Scientist: The target is an ATP-binding protein from Streptomyces, possibly just one domain of it, and the binder is a 64-residue minibinder.

Target sequence: METESPAEASPSPRPFRREVKAHAERAGALREEVASLVREWGGCPDTVALVRLGVSELITNVLKHVEDPRCRLEVHHLGSEIRVRLFDRSREVPAVTVPAWDAEGGRGLWLLRDMTTGLGYTCVPGGKWVWFTVRLEPAGQA

Starting binder sequence: MLDRVREAHDTLRYRAEDLGDISEEDARRLLRIGIERLIAEAVREGYSEEDVRASIARFLAAIQ

Here is the predicted structure of the unmutated complex.
């Protein structure tokens, strides 16, 4: 059922921000911090598992494709959705398409496509953000 | 459909056991989520939900 019942348009919580280096060693702690935050915001266990997977995918993208491991992770509460984004300092913008998880490869992760409301990247001065969004579903939705 | 189930199972198992970037609990949960979505897709295409569930369950038991 509902665990929290904000009256209506409650103010959004402050975004979570962390400066990190993309290392496998630190990925676990980062995933757990994000998982705890999403739970606090009312995410169901399924949403939390999906966010953990997405965080792992963002970190792996940096590990595989970006020379500079310095990143900034942000998690934003957008009302009915959560946005997770990771800034990296890639000198190369992906020339063609969306991140690998949106590609036909990686078929074990196709469920992200159905569970997410958006995924992609945004180029900015000095680098890019790679991001995904998921619905924040209250308990008792189904 | 069973090919996609195998791929998801193998990928999530590899991620949990070899890479350690998802927990075993998360891997099981994500697999169930993915399977439910595959079942819903098959039902939309006209397959029997009961038959699809039985087929997937038998397949998963066989690869244990």

What is the site like?

Colleague: It is mostly helical. The target offers nonpolar side chains, including A49, L50, L53, W110, L111 and M115, alongside charged ones such as R31, D46, R52, E57, R107 and D114. The binder meets them with two helices and the loop between. All the structures and effects here come from computational prediction, not measurement.

Scientist: Each variant is compared with the template, the best design so far, beginning with the starting binder. Should D21N be considered a gain-of-binding variant?

Colleague: No, predicted binding is neutral. The binder's D21 sits in the loop and makes a backbone hydrogen bond with the target's R31. Asparagine keeps it and adds hydrogen bonds with the target's S56 and T60, to no net benefit. The charge seems dispensable here, and the template stays.

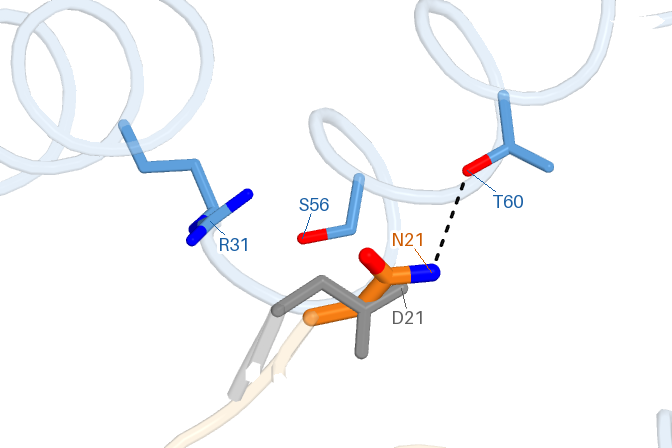
D21N near the target's R31, S56 and T60, with the old side chain gray, the new one orange and target residues blue. Each close-up shows one of several predicted models, with close polar atoms joined by dashes; the text counts only contacts that most of the models share.

Scientist: Which direction does affinity move with D26Y?

Colleague: Sharply downward in the prediction, and the binder is no longer placed reliably. D26, on helix 2, lies against the target's A49 and forms a salt bridge with its R52. Tyrosine removes the charge and adds bulk, and either could explain the loss.

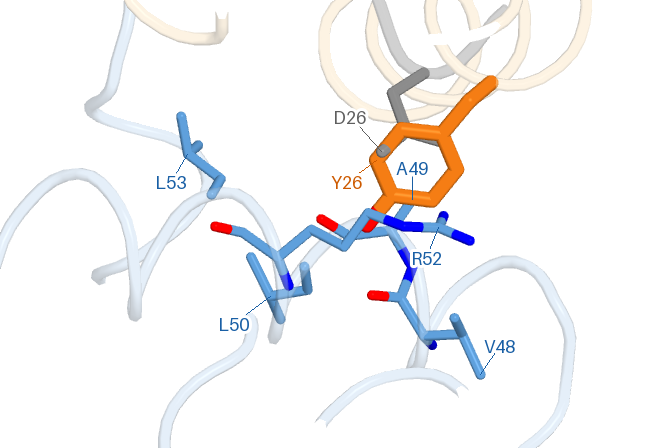
D26Y overlaid on the template's pose, near the target's A49, R52 and L53.

Scientist: Could E7M, A8G, L30F and L38S together boost binding?

Colleague: No, they are predicted to reduce it greatly, leaving the pose uncertain. In the template, E7 pairs with the target's R107, A8 grazes its G108 and W110, L30 nestles against its A49, L53 and L111, and L38 leans on its W110. The variant disturbs a salt bridge and nonpolar packing at once, so no single substitution can be blamed.

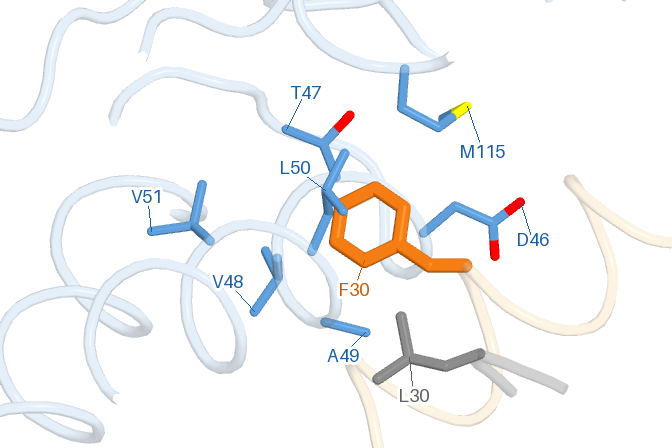
L30F overlaid on the template's pose, near the target's A49, L50 and M115.

Scientist: Choose one label for R4L, D21Y, D26W and L38W combined: beneficial, detrimental or neutral.

Colleague: Strongly detrimental, as modelled, with no dependable pose. The binder's R4 only brushes the target's W110, while L38 rests on it. Large aromatics replace that leucine and the aspartates facing the target's R31 and R52. Crowding and lost charge pairing are both plausible, but their shares cannot be separated.

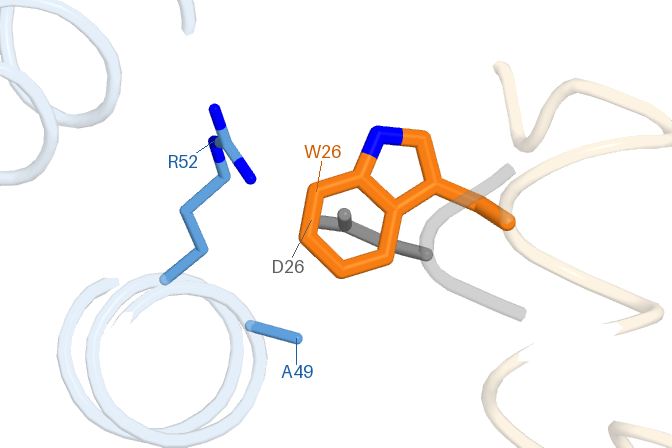
D26W from this variant overlaid on the template's pose, beside the target's A49 and R52.

Scientist: Does D26W by itself count as a gain-of-binding variant?

Colleague: No, it loses a great deal of predicted binding, and again the placement is unclear. It could thus account for the previous result unaided. Tryptophan and tyrosine fare alike here, suggesting that the spot beside the target's A49 and R52 suits a small acid better than a ring.

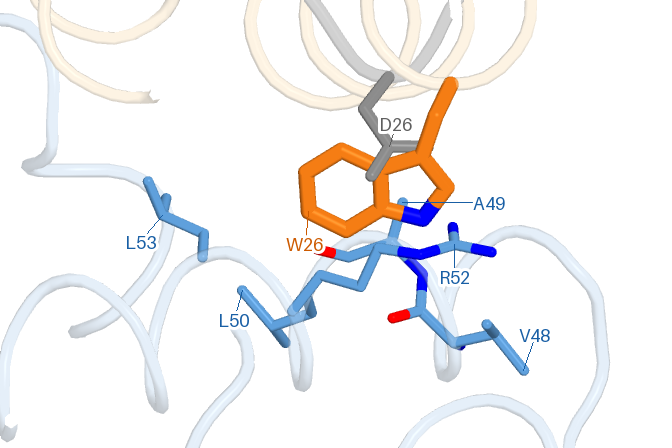
D26W overlaid on the template's pose, near the target's A49, R52 and L53.

Scientist: Which way does affinity go with D21F?

Colleague: Nowhere; the predicted affinity stays put. Phenylalanine keeps the backbone hydrogen bond with the target's R31, adds one with its S56, and lies against its S56 and T60. Backbone bonding can survive a change of side chain, which may be why this loop position accepts such different residues.

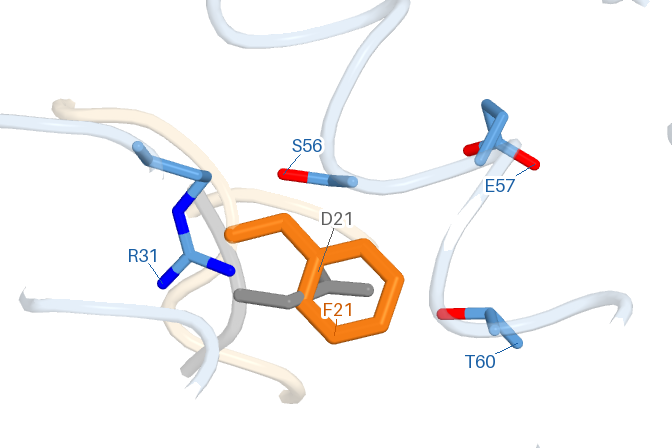
D21F near the target's R31, S56, E57 and T60.

Scientist: Could G34F strengthen binding?

Colleague: Yes, it is predicted to boost binding. G34, on helix 2, hardly reaches the target's W110 and L111. Phenylalanine presses against both, and against the target's D114 and M115, although the binder's R37 stops packing against D114. The ring probably fills space that glycine leaves empty over a largely nonpolar patch. This variant becomes the template.

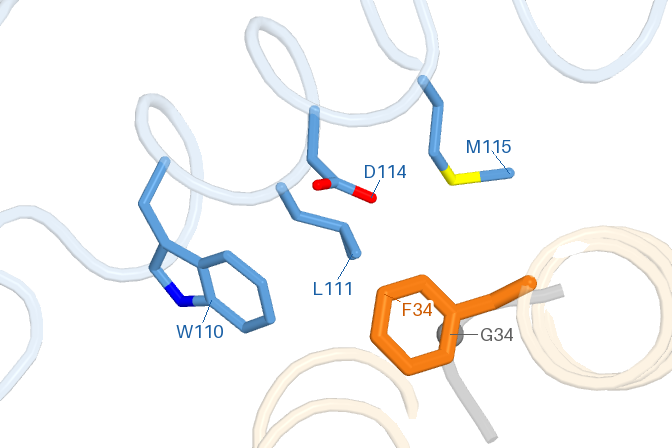
G34F among the target's W110, L111, D114 and M115.

Scientist: Is I33R beneficial, detrimental or neutral?

Colleague: Neutral, by prediction. The binder's I33, on helix 2, touches the target's D46 and M115. Arginine keeps only the M115 contact, and forms no salt bridge with D46 despite its opposite charge. Its long carbon chain may stand in for isoleucine. The template keeps I33.

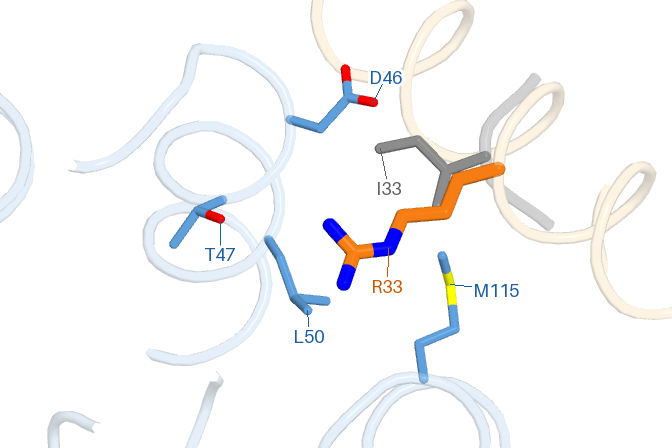
I33R near the target's D46, L50 and M115.

Scientist: Should D10E be considered a gain in binding?

Colleague: No, computed binding is about the same. Neither acid at this helix 1 position makes a lasting contact with the target, so a slightly longer side chain with the same charge has little to alter. It is not adopted.

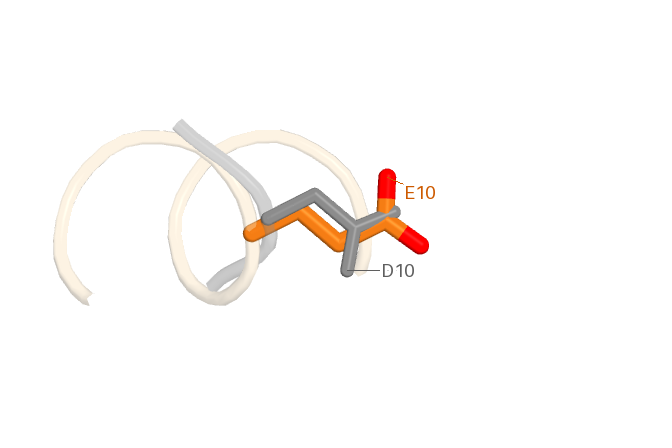
D10E, with no target residue close enough to be drawn.

Scientist: Where does affinity move with L12R, R15V, D26L and R29K together?

Colleague: Far downward in the prediction, with no trustworthy pose. The template's L12 lies against the target's L111, while R15, D26 and R29 form salt bridges with the target's E57, R52 and D46, respectively. The variant puts charge at a nonpolar contact and removes or alters those pairings. Which change matters most is unresolved.

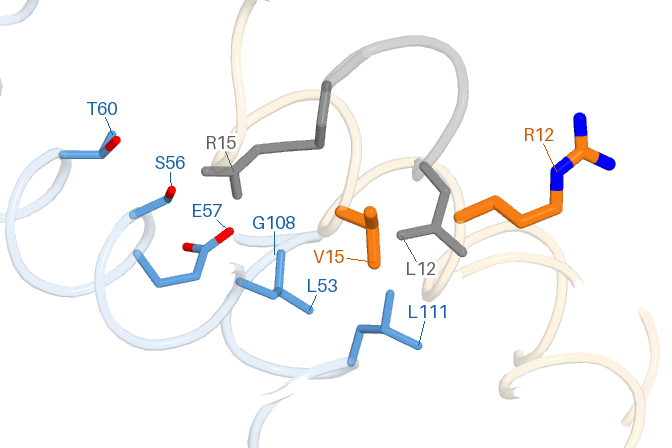
R15V and L12R overlaid on the template's pose, near the target's L53, E57 and L111.

Scientist: Could I33H improve binding?

Colleague: No, binding is expected to stay level. Histidine touches the target's D46 and M115 just as isoleucine does, and the binder's R37 gains a salt bridge with the target's D114 without an overall payoff. Position 33 appears tolerant, perhaps because each residue tried still reaches M115. The template is unchanged.

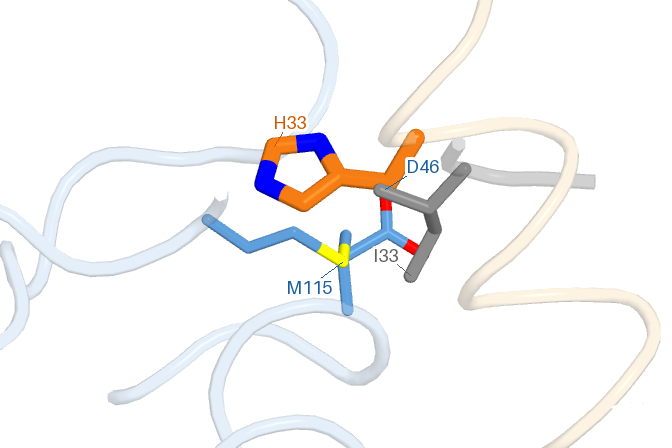
I33H beside the target's D46 and M115.

Scientist: Which label fits E7A, D10E, T11V and I39V together?

Colleague: Beneficial, according to the prediction. On helix 1, A7 keeps the contact E7 has with the target's W110, and E10 now forms a salt bridge with the target's R107. T11 touches R107, whereas V11 also reaches the target's G108 and L111. Position 39 has no steady contact either way. Better nonpolar packing and the new charge pair may both help, though D10E alone is neutral. All four enter the template.

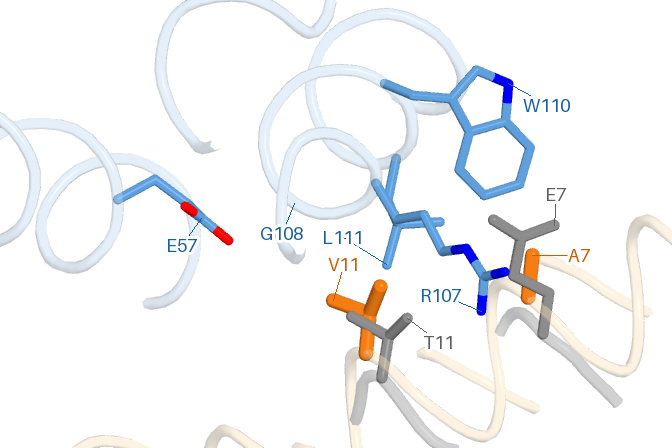
T11V and E7A near the target's R107, G108, W110 and L111.

Scientist: Is L30V a gain-of-binding variant?

Colleague: No, it loses predicted binding. The binder's L30 now sits among the target's A49, L50, L53 and M115. Valine is also nonpolar, but shorter, and loses touch with L50. Leucine's reach probably matters for filling this patch, so it stays.

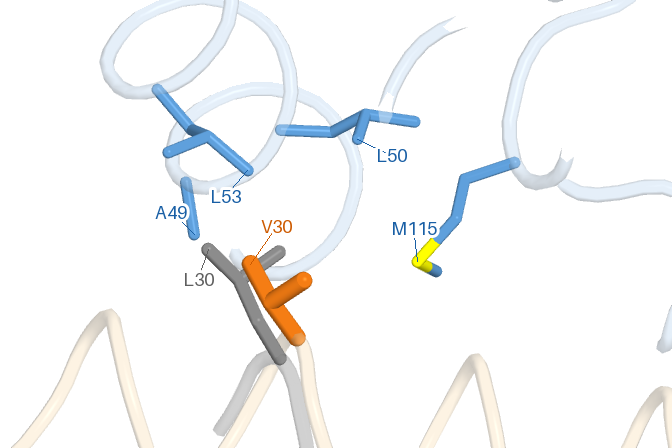
L30V among the target's A49, L50, L53 and M115.

Scientist: What happens to affinity with A8G, L30Y, R32K and I33K combined?

Colleague: The predicted affinity falls steeply, and the pose becomes doubtful. The template's A8 skims the target's W110 and L111, R32 pairs with its D46, and I33 touches its D46 and M115. Tyrosine may crowd L30's nonpolar patch, and glycine may loosen helix 1. The earlier combination with A8G and an aromatic at 30 fares similarly, but neither isolates a cause.

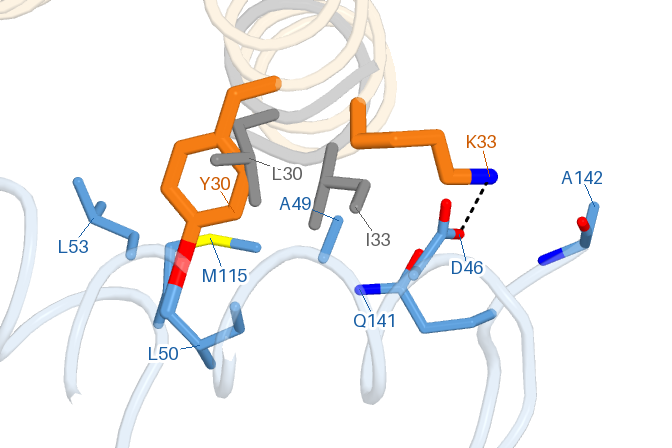
L30Y and I33K near the target's D46, A49, L50, L53 and M115.

Scientist: Could A8Q boost binding?

Colleague: No, it is predicted to reduce binding substantially. Like alanine, glutamine only grazes the target's W110 and L111, though it also brushes D114. Its binder neighbours suffer: A7 loses the target's W110, E10 its salt bridge with R107, and V11 its contact with G108. New contacts on helix 2 do not compensate. The larger side chain probably keeps helix 1 from seating closely.

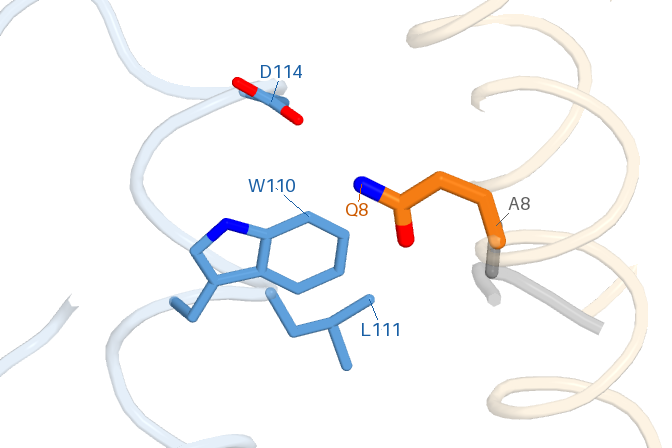
A8Q near the target's W110, L111 and D114.

Scientist: Would you call S48D beneficial, detrimental or neutral?

Colleague: Neutral, as computed. This binder loop position has no persistent target contact as serine or aspartate. The binder's R32 loses its salt bridge with the target's D46 at no evident cost, suggesting that this pair is not essential. The template keeps serine.

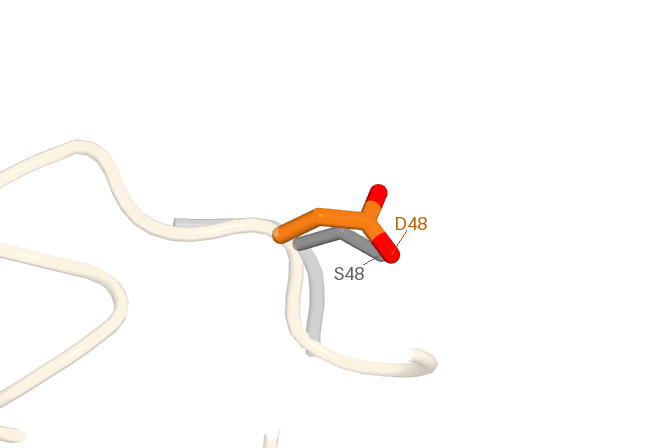
S48D, with the old binder overlaid on the new pose and no target residue close enough to be drawn.

Scientist: Should R15S be considered a gain-of-binding variant?

Colleague: Yes, it gains predicted binding. R15, on helix 1, has a salt bridge with the target's E57 and hydrogen bonds to its T60 and S56 backbone. Serine gives these up and only lightly meets the target's L53, S56 and E57. Meanwhile, the binder's D21 gains salt bridges with the target's R26 and R31. Removing the bulky arginine may let the loop settle better, though that is an inference. This is the new template.

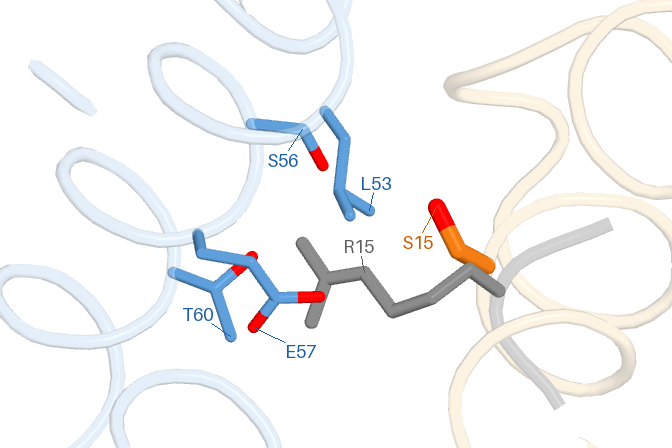
R15S near the target's L53, S56, E57 and T60.

Scientist: Which direction does affinity take with L19E?

Colleague: Downward, in the prediction. L19, on helix 1, makes only glancing contact with the target's R26 and T60. Glutamate finds no steady partner, not even R26, and the binder's D21 loses its hydrogen bond to the target's S56. An extra negative charge near D21 may unsettle the loop. Leucine stays.

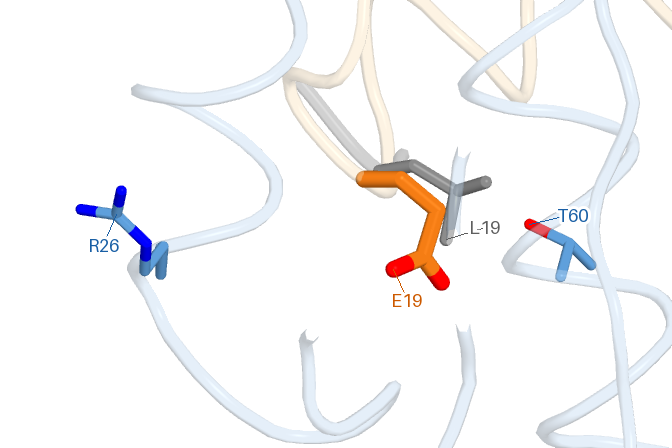
L19E near the target's R26 and T60.

Scientist: Could V11T increase binding?

Colleague: No, it is expected to reduce binding. Returning to threonine keeps the contacts with the target's R107 and L111 but loses G108. The side chains are similar in shape, so a methyl group apparently suits this spot better than a hydroxyl. That supports a role for T11V in the earlier combined gain, and valine stays.

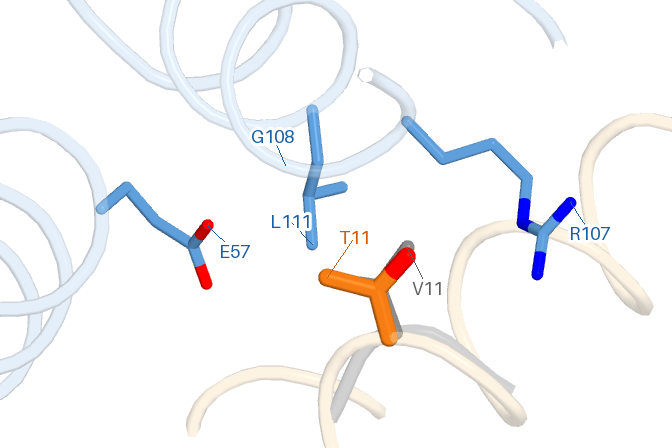
V11T near the target's E57, R107, G108 and L111.

Scientist: Which design is best overall?

Colleague: The template carrying E7A, D10E, T11V, R15S, G34F and I39V. Its predicted binding is far better than the starting binder's, and its interface is modelled with confidence.

Final binder sequence: MLDRVRAAHEVLRYSAEDLGDISEEDARRLLRIFIERLVAEAVREGYSEEDVRASIARFLAAIQ

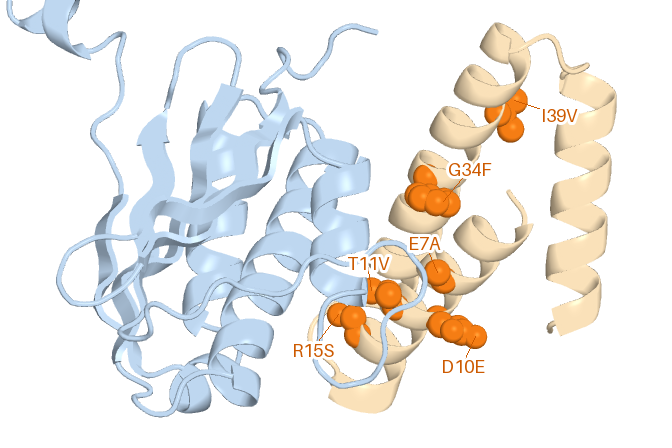
The whole final complex, with the target pale blue, the binder pale orange and the side chains that differ from the start as orange spheres.

Scientist: So what does this target want from a binder?

Colleague: The predictions favor a well-fitted nonpolar centre. The binder's F34 covers the target's W110, L111 and M115, its L30 fills the patch by the target's A49, L50 and L53, and its V11 lies against the target's R107, G108 and L111. The binder's L12 and I22 add packing around the target's L53.

Around that centre, they favor keeping the binder's D26 opposite the target's R52. Other modelled salt bridges join the binder's R4, E10, D21 and R29 to the target's D114, R107, R31 and D46, respectively, though their individual worth is less clear. Small residues suit the binder's helix 1, with alanine at 8 and serine at 15. Position 33 tolerates variety, as does 21 while R15 is present.

The predictions argue against giving the binder aromatics at 26, glutamine at 8, glutamate at 19, valine at 30 or threonine at 11. Extra polar contacts alone are no guarantee of a predicted gain; a close fit appears to matter more.